Student: The target is a YbaB/EbfC DNA-binding family protein from Tomitella: MADQGMTVESGDGMAAAVESAWTQVERLRGCAEQMRAAVGTGSSADGSVEAEVDGLGMPAALRLHEEVRALRGPELGARVVEAFAAASHDLARRHRAVQVELGLA

The starting nanobody, numbered sequentially, is: EVKLVESGGGLVQPGGSLRLSCAASGSSLRLPIMGWYRQTPGKQRDLVADISLGGRTYYGDSVKGRFTISRDNTKNTVYLQMNSLKPEDTAVYYCYGLSIGGTDYWGQGTQVTVSS

The two are predicted to dock like this:
Amino acid sequence: MADQGMTVESGDGMAAAVESAWTQVERLRGCAEQMRAAVGTGSSADGSVEAEVDGLGMPAALRLHEEVRALRGPELGARVVEAFAAASHDLARRHRAVQVELGLA
Amino acid sequence: EVKLVESGGGLVQPGGSLRLSCAASGSSLRLPIMGWYRQTPGKQRDLVADISLGGRTYYGDSVKGRFTISRDNTKNTVYLQMNSLKPEDTAVYYCYGLSIGGTDYWGQGTQVTVSS
Repeated sequence: MADQGMTVESGDGMAAAVESAWTQVERLRGCAEQMRAAVGTGSSADGSVEAEVDGLGMPAALRLHEEVRALRGPELGARVVEAFAAASHDLARRHRAVQVELGLA
Repeated sequence: EVKLVESGGGLVQPGGSLRLSCAASGSSLRLPIMGWYRQTPGKQRDLVADISLGGRTYYGDSVKGRFTISRDNTKNTVYLQMNSLKPEDTAVYYCYGLSIGGTDYWGQGTQVTVSS
């Protein structure tokens, strides 16, 4: 016989289950907020380009240092890709740290 | 406050091996992410490897297959086993920790030199 987690004597048990579920919802909401608020940062190997991504992984900032003047277009493009890749990896690390607290990673 | 103390660096010939250790102290909380970065003169710190409390690992492309990261959560210690070392692995290696609150922690660094 299937027990749907509720019986006559489980009136207090149902209230406790609802309270426990409520607590879990609040933890998940807090996790989501922390992940959305996180910023990933990174730079190219030579430090000439710095980048940021927002909590959704979207480009949020790009900074070019004076040294980039010496680069040809393809070289500069490669440095930009390096910087955003580093920023994305940093964001992923920060997301994993939040998820580990909830036992999700 | 968390303090990270590295050990195990040194001079080694190409093809050799080293094992780095880093112990975290000064906190009762475990760090969800620990890892290793390295830095050569004129360049920014580059991720070598990281590992979560649950054992999930990530490696930089240039060390994948040669380096192995592990951690002992009871000792709050992370290890980096470095095999098949190449001259390009020469760098200062920094222990890294990331707290739940998003704070980055860094060790003082240990020199690894790969040279004939």

Tutor: All structures and effects on binding here are computed, and none has been tested by experiment.

Student: Tell me what L53->S does to affinity for the target.

Tutor: Raises it, by prediction. In the binder's CDR2, L53 rests against target V100, whereas serine only grazes it. Less contact does not explain a gain, though leucine's bulk is evidently dispensable. This mutant becomes the template, the design we edit next.

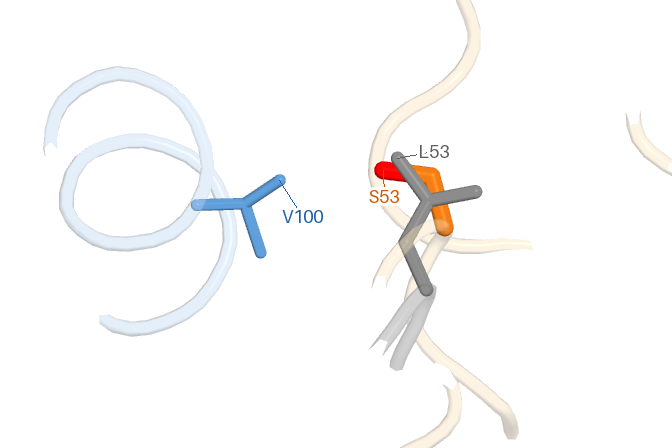
L53->S near target V100, with the old side chain gray, the new one orange and target residues blue. Only one of the repeated predictions is pictured each time, with dashes for its possible hydrogen bonds; some don't hold up in repeat predictions, and the text doesn't count them.

Student: Briefly: G54->N/R56->S and binding?

Tutor: The predictions say it improves. In CDR2, G54 has no stable contact, but asparagine hydrogen-bonds to the backbone of target A105. Serine drops R56's faint contact with target R96, perhaps easing repulsion between like charges. In CDR1, binder R30 gains a salt bridge to target E101, and binder P32 trades target V100 for E101. Neither substitution can be credited alone, and both enter the template.

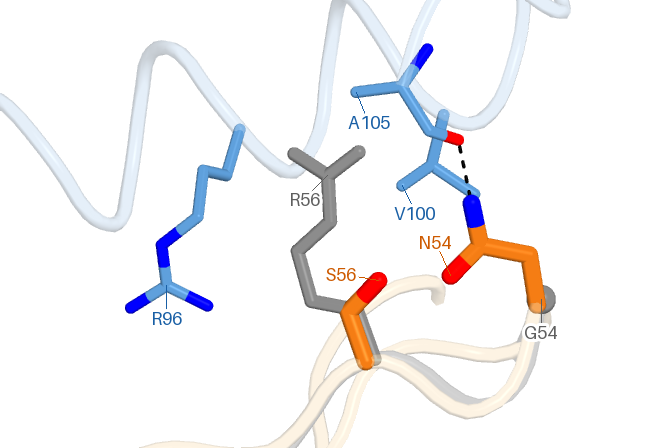
G54->N/R56->S with target R96, V100 and A105.

Student: Is binding enhanced in the I100->A mutant?

Tutor: Yes, enhanced in the model. Alanine at this CDR3 position still lies against target E101, as isoleucine does, and binder P32 regains target V100. A smaller side chain may let the loops settle better. We carry it forward.

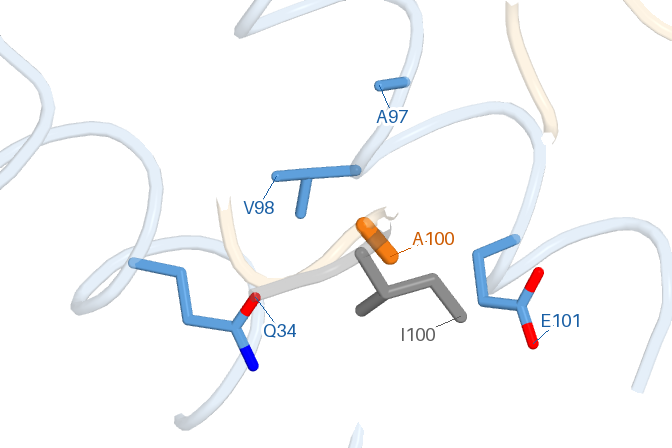
I100->A with target Q34, A97, V98 and E101.

Student: If we make S52->A, do we lose affinity?

Tutor: No, predicted affinity is about the same. In CDR2, serine brushes target V100, and alanine brushes both V100 and R96, so the hydroxyl seems to contribute little. The template keeps S52.

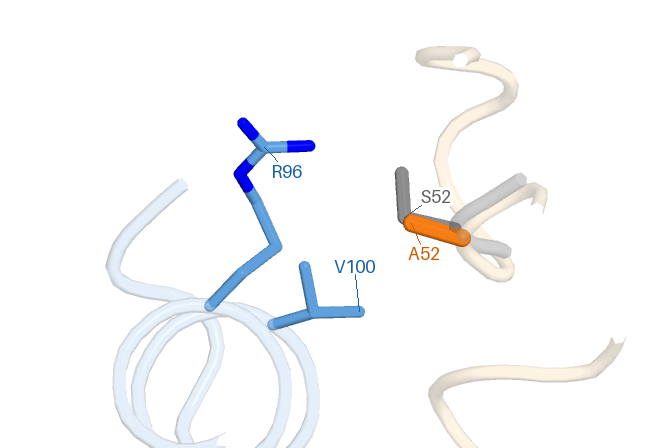
S52->A with target R96 and V100.

Student: Does I33->W/A100->F retain, exceed or fall short of the template's binding?

Tutor: It is predicted to fall far short. In CDR1, I33 lies against target R93, R96 and A97, while tryptophan meets H89 and R93. Phenylalanine adds target V100 to alanine's contact with E101. The binder shifts, forming new hydrogen bonds to target E50 and H89 but losing the salt bridges from its R30 to target E101 and its D50 to target R96. Either large ring, or both, may be crowding the interface.

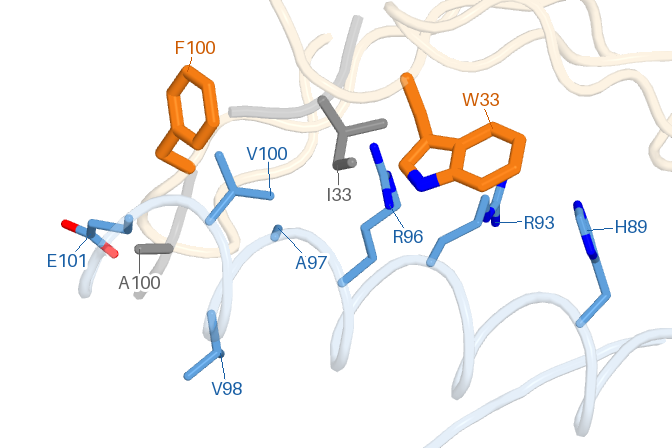
I33->W/A100->F with target residues including H89, R93, R96, A97, V100 and E101.

Student: What does Y58->E do to affinity?

Tutor: Leaves it about unchanged, as modelled. This CDR2 tyrosine only skims target H89. Glutamate sits against that histidine, hydrogen-bonds to it and forms a salt bridge with target R96. The cost of stripping water from a charge may offset those gains. The template stands.

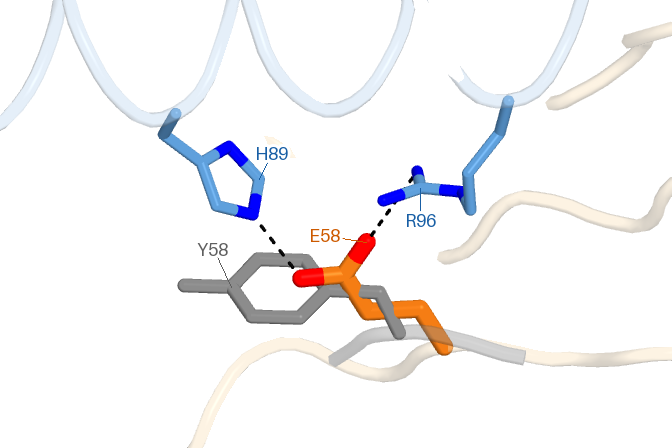
Y58->E with target H89 and R96.

Student: And S52->R, in brief?

Tutor: It badly impairs predicted binding. Where serine just grazes target V100, arginine presses against V100 and R96, putting positive charge beside positive charge. Binder D50 also loses its salt bridge to R96. Since alanine is tolerated, arginine's charge and size are the likely trouble, and we discard it.

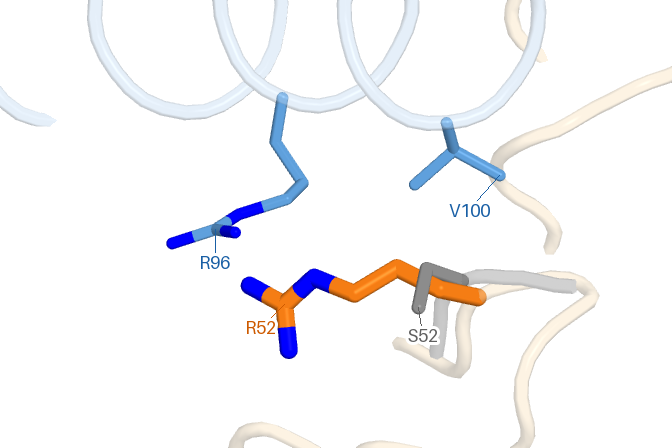
S52->R with target R96 and V100.

Student: Does D50->F/Y96->K enhance binding?

Tutor: No, computed binding is greatly diminished. In the template, D50 in CDR2 forms salt bridges with target R93 and R96, and Y96 in CDR3 lies against R93. The mutant cannot be placed reliably, so its contacts are unknown. Removing an acid and adding a base plausibly both suit this arginine-rich surface poorly. The template stays.

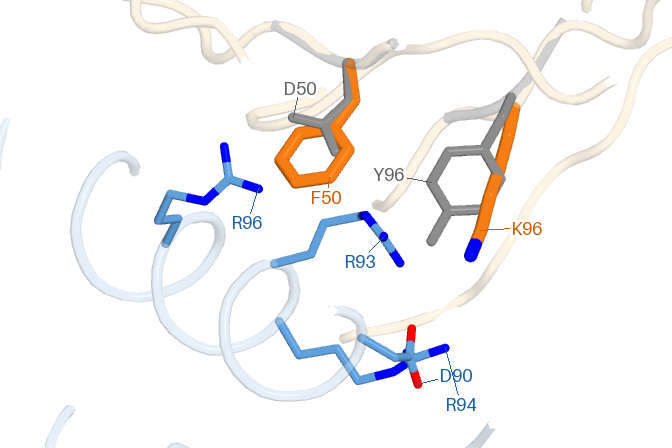
D50->F/Y96->K laid onto the template's pose, with target D90, R93, R94 and R96.

Student: Would D50->H/S53->R cost us affinity?

Tutor: Yes, predicted affinity falls steeply. Histidine replaces D50's salt bridges with glancing contacts to target H89 and R93. Arginine, where serine skims target V100 and L104, leans on V100 and forms a salt bridge to E101. Binder S56 also gains a hydrogen bond to target R96. These additions apparently cannot replace the aspartate, though the arginine could do harm itself. Neither substitution is kept.

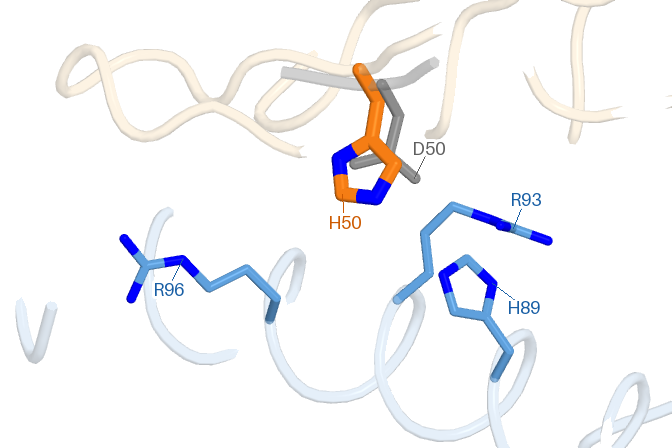
D50->H with target H89, R93 and R96.

Student: Determine how I33->L/D104->N compares with the template.

Tutor: It falls short in the predictions. Leucine keeps only target R93 from I33's contacts. In CDR3, neutral asparagine reduces D104's salt bridge with target R94 to a hydrogen bond. Binder R30 loses its bridge to target E101, and binder D50 and Y96 lose their hold on R93. Altered shape and lost charge could each contribute, and we keep neither.

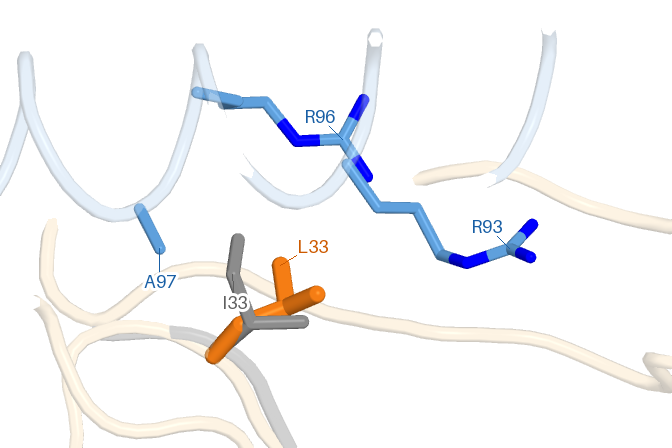
I33->L with target R93, R96 and A97.

Student: Tell me the effect of I33->T/Y58->Q on affinity.

Tutor: The model lowers it. Threonine keeps target R93 and hydrogen-bonds to H89, but gives up isoleucine's contacts with R96 and A97. The binder repositions, and glutamine grazes target R93, R94 and A97 instead of tyrosine's H89. A smaller, polar residue at 33 may anchor it less well, but this pair alone cannot show that. The template is unchanged.

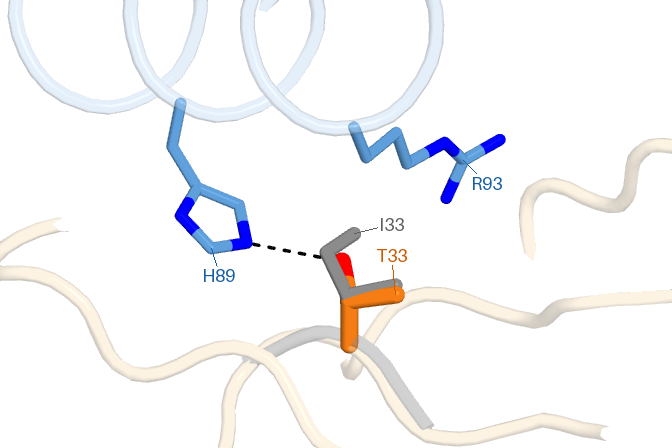
I33->T with target H89 and R93, the old binder laid onto the new pose.

Student: Briefly: L98->I and binding?

Tutor: Impairs it, according to the predictions. In CDR3, L98 nestles against R93, R94 and A97 on the target helix, while isoleucine reaches only R94. The two are equal in size and similarly hydrophobic, so the position of the branch seems to matter. Leucine stays.

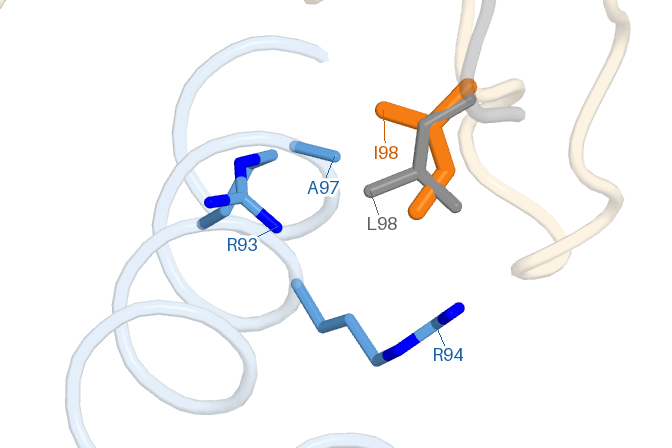
L98->I with target R93, R94 and A97.

Student: Is binding enhanced by Y58->Q alone?

Tutor: No, it is predicted to be essentially unaltered. Glutamine exchanges tyrosine's light touch on target H89 for contact with R96. This points to I33->T as the source of the earlier pair's decline. We keep the same template.

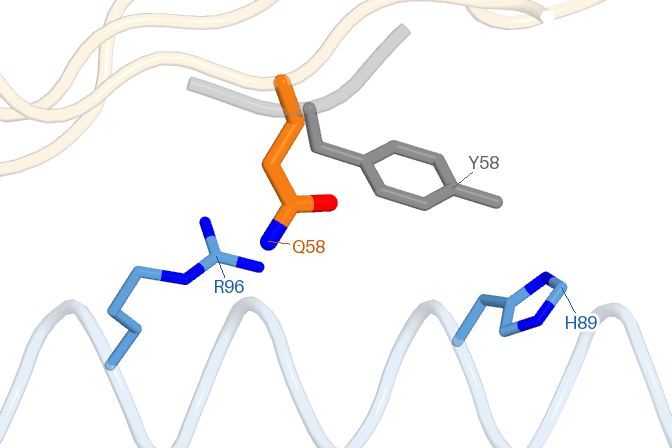
Y58->Q with target H89 and R96.

Student: If we make Y58->T/S99->T, do we lose affinity?

Tutor: No, we are predicted to gain it. Threonine at 58 brushes target R96 instead of H89, and threonine at 99, in CDR3, brushes target A97 just as serine does. These faint contacts do not explain the gain or show which substitution supplies it. This mutant is the new template.

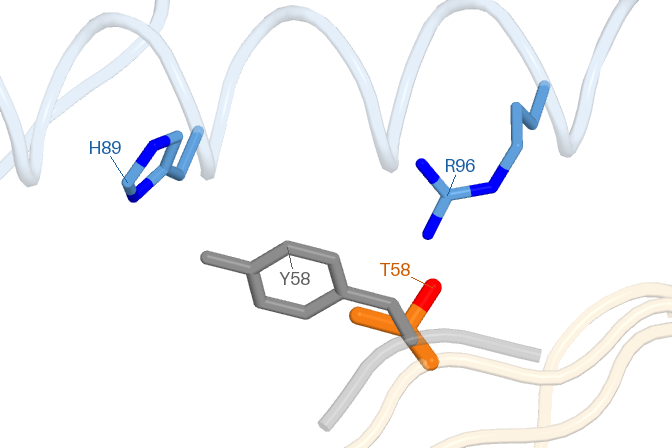
Y58->T with target H89 and R96.

Student: Does L98->W retain, exceed or fall short of that template's binding?

Tutor: It falls far short, as computed. Tryptophan keeps target R94 but exchanges R93 and A97 for A38 and V98. The binder moves, and despite some new contacts, its I33 and framework Y37 both let go of target R93, the latter losing a hydrogen bond. Together with the isoleucine mutant, this suggests a site fitted to leucine's shape, so leucine remains.

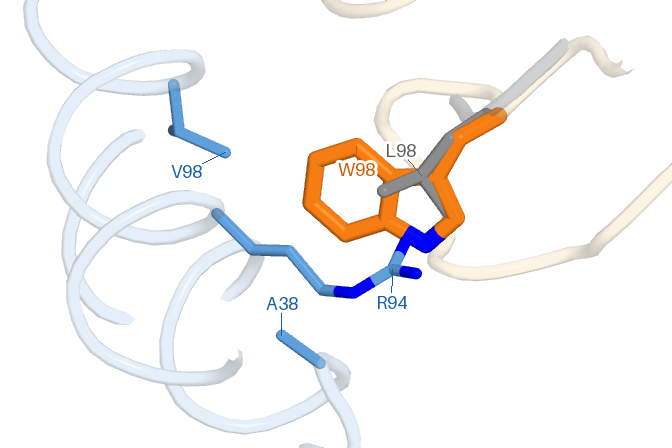
L98->W with target A38, R94 and V98, the old binder laid onto the new pose.

Student: What does T99->M do to affinity?

Tutor: Lowers it, by prediction. Both side chains only skim target A97, but binder R30 loses its contact and salt bridge with target E101. The effect seems indirect, perhaps through how the loops sit together. We keep threonine.

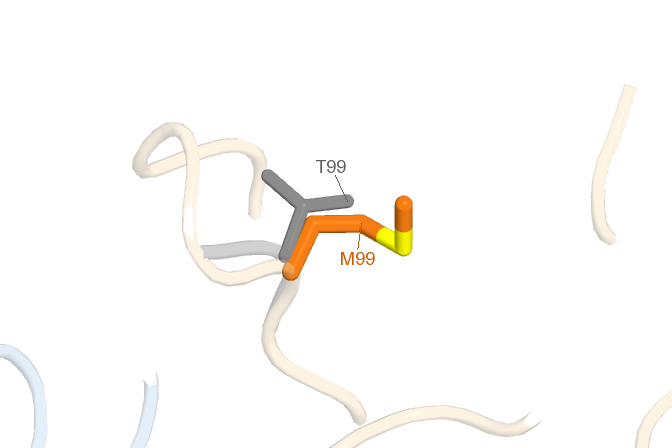
T99->M, with no target residue close enough to be drawn.

Student: In short, A100->V and binding?

Tutor: Modelled binding is impaired. Valine still meets target E101, but the backbone hydrogen bond from binder A100 to target Q34 disappears, as does binder P32's contact with target V100. That P32 contact is also missing just before I100->A, suggesting that larger residues fit poorly here. Alanine stays.

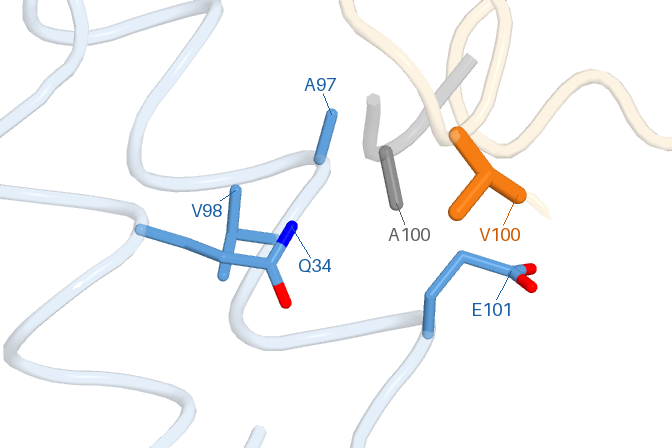
A100->V with target Q34, A97, V98 and E101.

Student: Is binding enhanced in the D50->W mutant?

Tutor: No, it is predicted to be diminished. Tryptophan lies against target R93 and R96, and binder S56 gains a hydrogen bond to R96, but the aspartate's salt bridges are gone. An aromatic ring can pair favorably with arginine, yet here it seems a poorer partner than a negative charge. We keep D50.

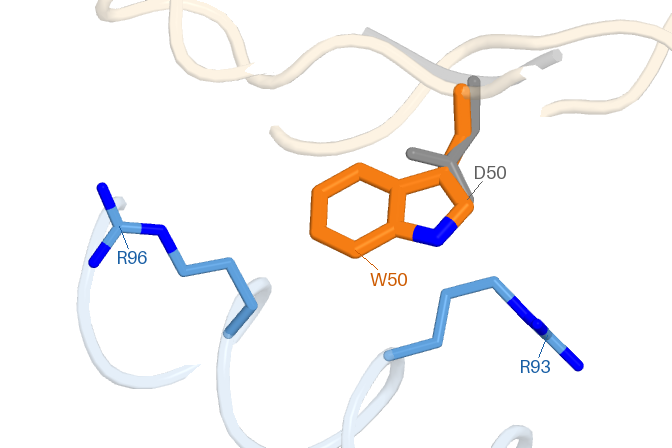
D50->W with target R93 and R96.

Student: Which design is best overall?

Tutor: The template carrying L53->S/G54->N/R56->S/Y58->T/S99->T/I100->A. It is predicted to bind far better than the starting nanobody, with a confidently modelled interface. Its sequence is: EVKLVESGGGLVQPGGSLRLSCAASGSSLRLPIMGWYRQTPGKQRDLVADISSNGSTTYGDSVKGRFTISRDNTKNTVYLQMNSLKPEDTAVYYCYGLTAGGTDYWGQGTQVTVSS

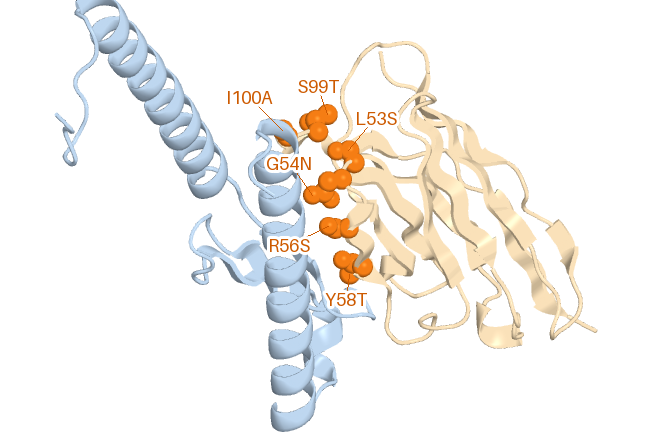
The final complex, with the target pale blue, the binder pale orange and side chains that differ from the start as orange spheres.

Student: What does this target want from a binder?

Tutor: The predictions favor complementary charge and closely fitted hydrophobic side chains along the target helix from R93 to E101. Keep binder D50 facing target R93 and R96, binder D104 facing target R94, and binder R30 facing target E101. Between those charges, keep isoleucine at binder 33 and leucine at 98, both against target R93 and A97, with binder P32 against target A97 and V100.

Binder Y37 and Y96 also hold target R93. Backbone hydrogen bonds tie binder Q44 to target A45, N54 to target A105, A100 to target Q34 and G102 to target R94, although several of these positions are never varied.

Small residues are favored at binder 52, 53 and 100, and threonine over methionine at 99, while 58 tolerates varied side chains. The predictions argue against adding positive charge beside target R96, removing the acid at binder 50, reshaping 33 or 98, and enlarging 100. New contacts seem worth little when they displace these anchors.